# Minibinder design against a Crocinitomix DUF3887 domain-containing protein

Target sequence: MFAVGLLFSSCSTDKAELVADDFHQKLDEGDYDYICDNLIDTEADESLPDNFREFFAQVDSWGAQTNRAKSMGFSKKYNNGVTTVKLEYEFDITEYHMYESMVLVERADGYKIFMCVMNSDKSTVDAKTSEY

Starting binder: RRLRASDLQPDSDYELQMAAFLPGQDRYLANATRRRDGARESYLFVFDADDRLLAKYRRDADSKAWVELPL

A model of the two together, with the target as the first chain:
Amino acid sequence: MFAVGLLFSSCSTDKAELVADDFHQKLDEGDYDYICDNLIDTEADESLPDNFREFFAQVDSWGAQTNRAKSMGFSKKYNNGVTTVKLEYEFDITEYHMYESMVLVERADGYKIFMCVMNSDKSTVDAKTSEY
Amino acid sequence: RRLRASDLQPDSDYELQMAAFLPGQDRYLANATRRRDGARESYLFVFDADDRLLAKYRRDADSKAWVELPL
């Protein structure tokens, strides 16, 4: 009889989820250089790590994120030889409940982040990431 | 033509990278790119809480500084 643990895992998104977990840990620590150097895609747009720095500054100004949990929704798509994964998260910040969608692309050396949207309105997050 | 936040959607010339808004803030930032003549241009937009554009910037390819553009 196979272990019950297989019933709790989505093998199709596990590697992308590890990258997202690393991103969230480093974001909480304020280690933006680590994120920019290791977790952000550069193949489609070499400027993307630098562009993320404005995002980090804005999010840092909000204060600490708490109670982060992965939502059950995800998508995995294969288009033009490229695999993308969309992951969804929730967290609290001050009195607000927030929704996050993150999109990752599979590269030769693993998954890399190329999109991140955060808003208290889930329909806004869904609309802005609807392509993935 | 004046850009609104609704113009940053999948079928537009702009490809959204990041956007983040917290209720109670009077403005937010959005990063996007656009393809022009085979080159990819980076943009930073400032929107008010009603998704109206307050400012837009393009990243200079040489200096890497944000250059404000007319609205």

The structures and binding effects described here all come from computation rather than measurement.

1. S42H, compared with the starting binder, is predicted to be far worse. Binder Ser42, on the third strand, hydrogen-bonds to target Asn51, and with histidine there the complex cannot be modelled reliably. The ring may be too bulky for the site. The starting binder remains the parent sequence.

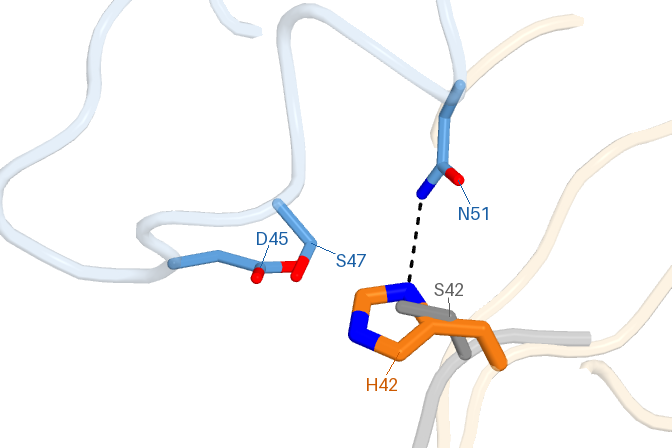
S42H near target Asp45, Ser47 and Asn51, with the old side chain gray, the new one orange and target residues blue. The close-ups each come from a single predicted structure, whose polar contacts are dashed; the text goes by what most predictions agree on, which may be fewer bonds.

2. Against the parent sequence, F21Y, L22F and L29I together likely lose heavily on binding. In the parent, Phe21 pairs its backbone with target Met118, Leu22 rests on target Trp62, Tyr96 and Met98, and Leu29 contacts target Gln58. The mutant has no dependable binding geometry, so no single swap can be blamed.

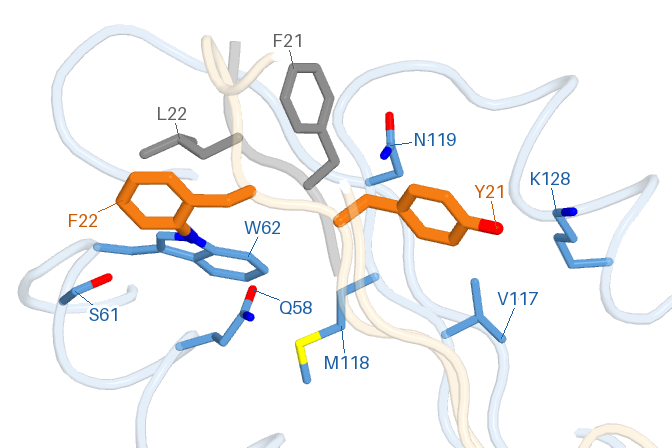
F21Y and L22F near target Trp62, Val117, Met118 and Asn119.

3. Under S42T, predicted affinity falls sharply. Threonine keeps the hydroxyl that binder Ser42 offers target Asn51, yet the model again finds no convincing placement. Since both a ring and an added methyl fare badly, this position seems to have little spare room.

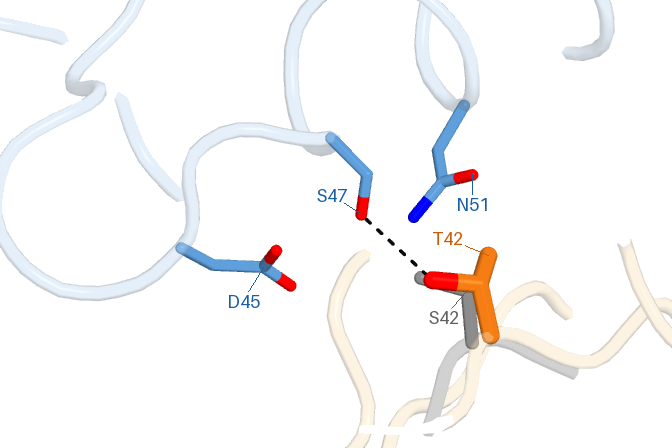
S42T near target Asp45, Ser47 and Asn51.

4. Introducing F21W greatly lowers computed affinity. On the binder's first strand, tryptophan keeps the backbone bond to target Met118 and adds packing on target Asn119, Thr124 and Lys128. However, binder Gln17 loses its bonds to target Asp45 and Asn51, and binder Arg59 also releases Asn51. The larger ring may shift the binder at their expense.

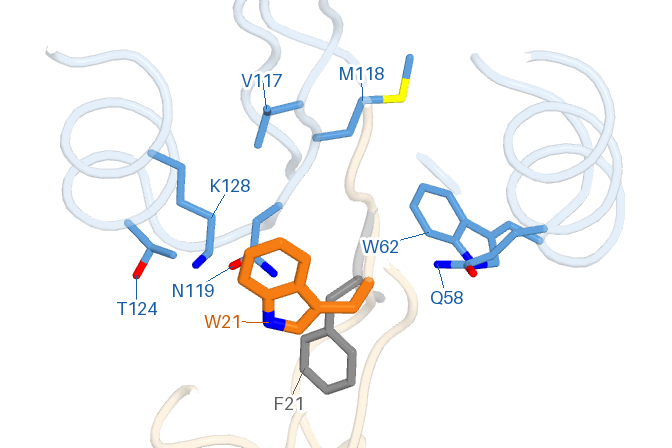
F21W near target Met118, Asn119, Thr124 and Lys128.

5. With M18A, F21Y and N31V, the target is expected to be held more tightly. Binder Ala18 keeps methionine's contacts with target Phe52 and Phe55 but gives up Leu48 and Asn51, while Tyr21 preserves the backbone pairing. On the second strand, Val31 trades a bond to the target's Asn51 backbone for packing on Asn51 and Glu54. Binder Leu22 now reaches target Ile93, though Arg59 loses its salt bridge to target Glu54. Smaller side chains may seat the binder better against this helix, but the credit is shared. This mutant becomes the parent sequence.

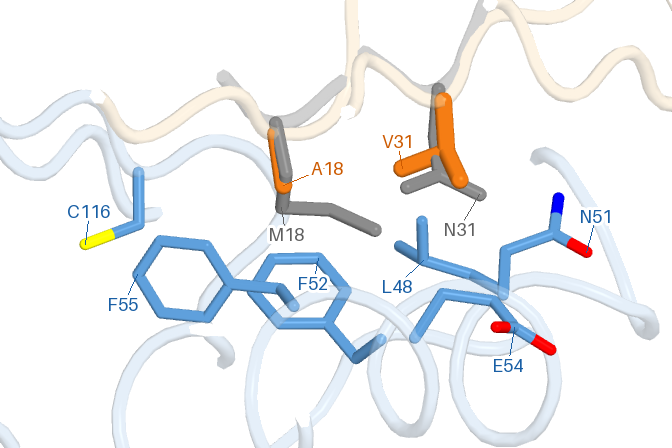
M18A and N31V near target Leu48, Asn51, Phe52, Glu54 and Phe55.

6. The modelled affinity conferred by L22M roughly equals that of the parent sequence. From the loop after the first strand, methionine covers the same target residues as leucine: Trp62, Ile93, Tyr96 and Met98. This hydrophobic patch apparently accepts either shape. Leu22 stays.

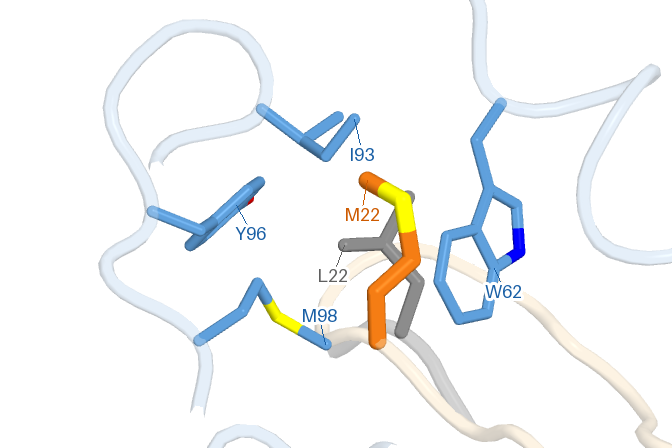
L22M near target Trp62, Ile93, Tyr96 and Met98.

7. S6R and the parent sequence come out about equivalent in predicted binding. Neither serine nor arginine in this binder loop makes lasting contact with the target, so the added charge presumably has no partner. The swap is not kept.

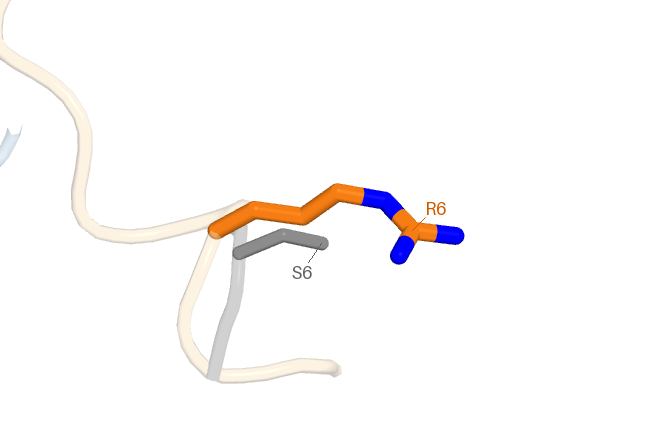
S6R, with no target residue close enough to draw.

8. Against the parent sequence, L22I likely ties on binding. Isoleucine meets the same hydrophobic patch, although binder Gln25 loses a hydrogen bond to target Trp62. Rearranging a side chain of this size seems to matter little, and Leu22 again stays.

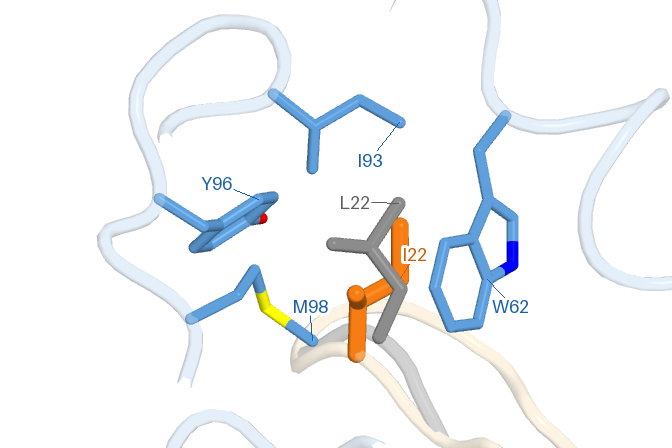
L22I near target Trp62, Ile93, Tyr96 and Met98.

9. Under L22F, computed affinity goes up. Phenylalanine has the same target partners as leucine, but its broad ring plausibly fits the largely aromatic patch better than the aliphatic side chains do. Binder Tyr21 gains packing on target Asn119, Gln25 bonds to the target's Ser61 backbone, and the Leu8 backbone bonds to target Lys128. Phe22 joins the parent sequence. With Tyr21 and Phe22 now both accepted, L29I looks suspect in mutant 2, though the background differs.

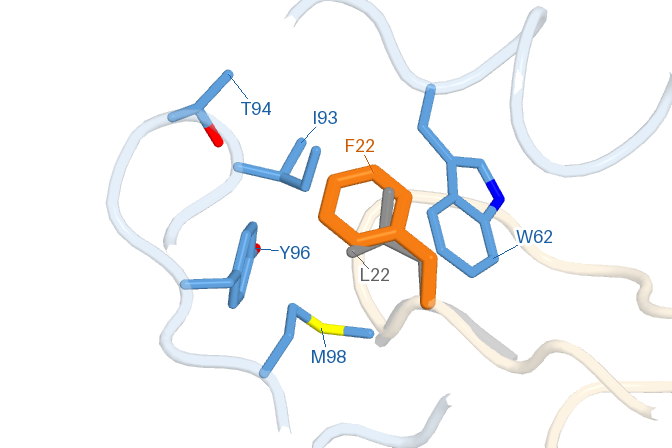
L22F near target Trp62, Ile93, Thr94, Tyr96 and Met98.

10. Introducing P23S markedly lowers predicted affinity. Binder Pro23 lies against target Tyr96 and Ser120, whereas serine makes only a backbone bond to Ser120. Binder Gln25 also loses its bonds to target Ser61 and Trp62, suggesting that proline shapes the loop as well as supplying packing.

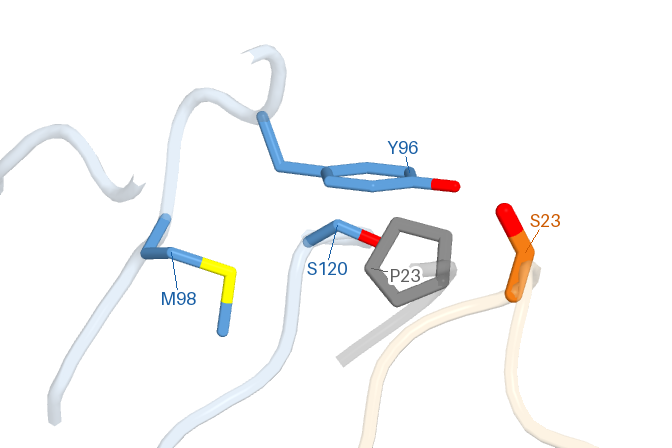
P23S near target Tyr96, Met98 and Ser120.

11. With F22G, the target is expected to be held far more weakly. Glycine only grazes target Trp62 and leaves Ile93, Tyr96 and Met98 uncovered, while binder Gln25 releases the target's Ser61 backbone. The patch appears to need a substantial hydrophobic side chain.

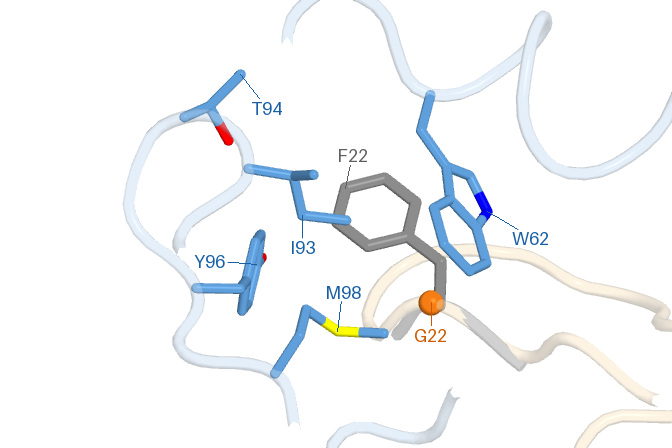
F22G near target Trp62, Ile93, Thr94, Tyr96 and Met98.

12. The modelled affinity conferred by P10A, A18E and R27Q trails that of the parent sequence by far. The binder docks differently: position 10 leaves target Glu131, position 18 moves from target Phe52 and Phe55 to Trp62, and Gln27 bonds to target Tyr96. Burying a glutamate against phenylalanines would be costly and may drive the move, but that swap is not isolated.

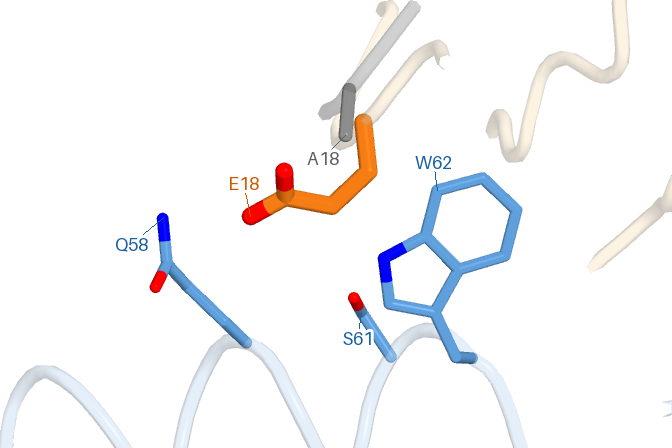
A18E near target Gln58, Ser61 and Trp62, with the old binder laid onto the new pose.

13. Q17L, set beside the parent sequence, is predicted to be far worse. Leucine keeps the first strand's backbone pairing with target Cys116 and the packing on target Leu48, but cannot reproduce glutamine's hydrogen bonds to target Asp45 and Asn51. Binder Arg59 and Trp66 lose hydrogen bonds too. New salt bridges from binder Arg40 and Arg59 to target Asp45 and Asp50, respectively, apparently do not compensate.

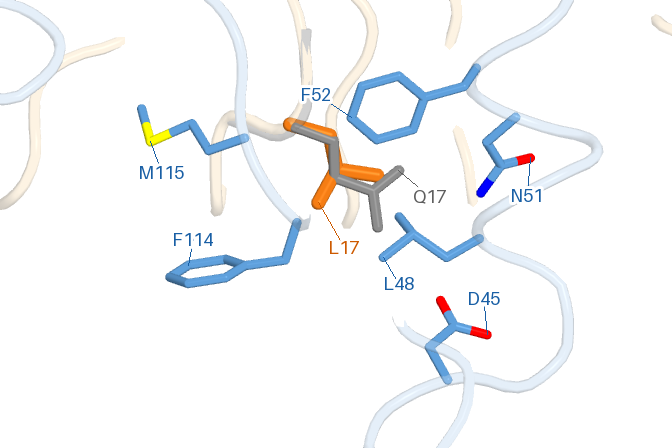
Q17L near target Asp45, Leu48, Asn51 and Phe52.

14. Against the parent sequence, A5I, S6H and R27Y together likely lose on binding. Binder Ile5 packs on target Lys128 in place of alanine's backbone bond, and binder Leu8 loses its bond to that lysine. His6 and Tyr27 remain marginal to the interface. Disturbing the loop beside Lys128 may contribute, though the swaps cannot be separated.

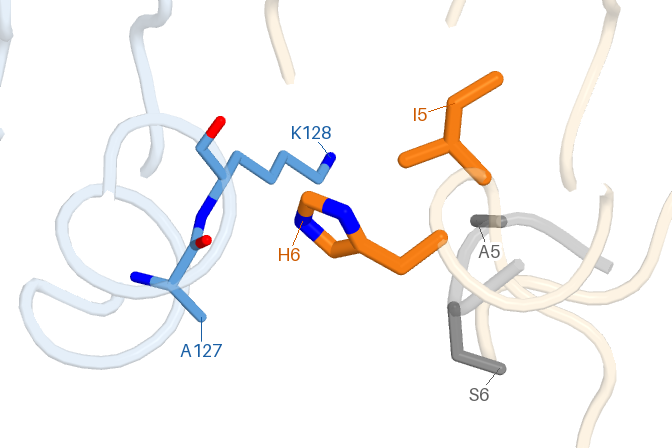
A5I and S6H near target Ala127 and Lys128.

15. Under L16M, G24S and V31A, computed affinity drops steeply. Binder Met16 keeps leucine's contact with target Lys128 but loses Met115, and Ala31 only brushes target Asn51, where valine sits firmly. Ser24 gains packing on target Tyr96, while neighboring Gln25 loses its bonds to target Ser61. Thinner packing, an altered loop or both could be responsible.

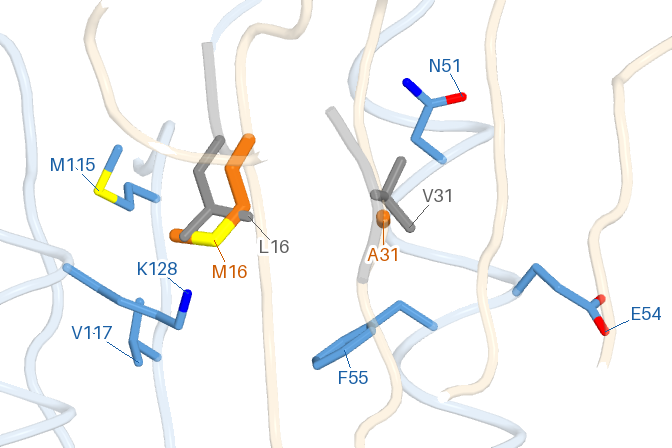
L16M and V31A near target Asn51, Phe55, Met115 and Lys128.

16. Introducing Q17R lowers predicted affinity, though less severely than leucine does. Arginine keeps the contacts with target Leu48 and Cys116 but, despite being a hydrogen-bond donor, misses target Asp45 and Asn51. Binder Arg59 again releases Asn51. The site seems to call for the length and geometry of glutamine's amide, beyond polarity alone.

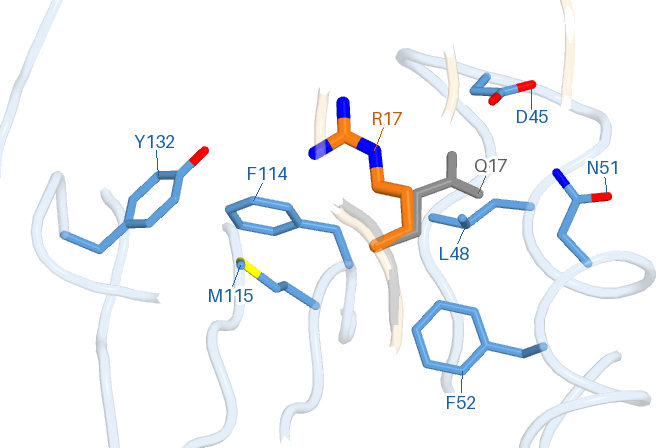
Q17R near target Asp45, Leu48, Asn51 and Phe52.

17. With A19M, the target is expected to be held more tightly. Binder position 19 keeps its backbone pairing with target Cys116 and Met118, and the longer side chain now reaches target Val117 and Lys128. This added nonpolar contact probably outweighs binder Ala18's lost packing on target Phe52. Met19 enters the parent sequence.

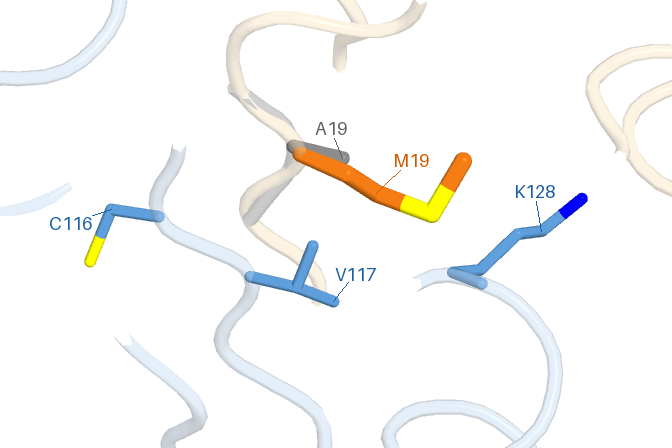
A19M near target Cys116, Val117 and Lys128.

18. The modelled affinity conferred by P10V trails that of the parent sequence. Binder Pro10 rests on target Glu131, while valine finds no stable contact. Proline's ring may both provide that packing and hold its loop in position.

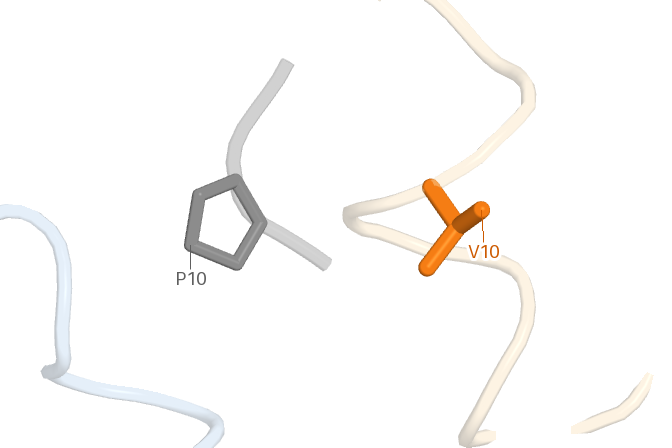
P10V, with the old binder laid onto the new pose and no target residue close enough to draw.

19. P23A, G24P and L29F, compared with the parent sequence, are predicted to be far worse. Binder Ala23 exchanges proline's packing for a backbone bond to target Ser120, and Pro24 takes up contact with target Tyr96. Phe29 keeps target Gln58 but loses Glu54, and binder Gln25 loses bonds to target Gln58 and the Ser61 backbone. The result echoes P23S, although the other swaps may share the blame.

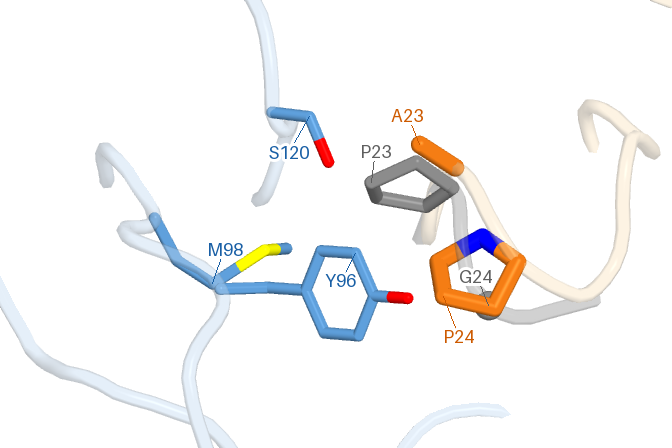
P23A and G24P near target Tyr96, Met98 and Ser120.

The best design is mutant 17, carrying M18A, A19M, F21Y, L22F and N31V. Its interface is modelled with confidence, and its predicted binding far exceeds that of the starting binder.

Final binder: RRLRASDLQPDSDYELQAMAYFPGQDRYLAVATRRRDGARESYLFVFDADDRLLAKYRRDADSKAWVELPL

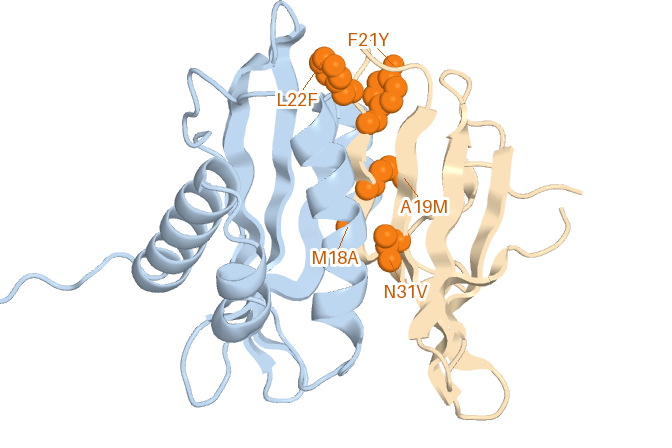
The final complex, with the target pale blue, the binder pale orange and side chains that differ from the start as orange spheres.

The predictions favor a binder whose positions 17, 19 and 21 pair by backbone with target Cys116 and Met118. Along that strand, they prefer glutamine at 17 for target Asp45 and Asn51, methionine at 19 for target Val117 and Lys128, and tyrosine or phenylalanine at 21. In the following loop, they favor Phe22 on the target's Trp62, Ile93, Tyr96 and Met98 patch, then Pro23, with Gln25 bonding to target Gln58, Ser61 and Trp62. Binder Ser42 and Pro10 are worth keeping for target Asn51 and Glu131. Compact Ala18 and Val31 suit the target helix, though their support comes only from combined swaps.

The predictions disfavor enlarging binder position 42, tryptophan at 21, glycine at 22, leucine or arginine at 17, and replacing Pro10 or Pro23. More tentatively, they argue against an acidic residue at 18 and against changing Leu29.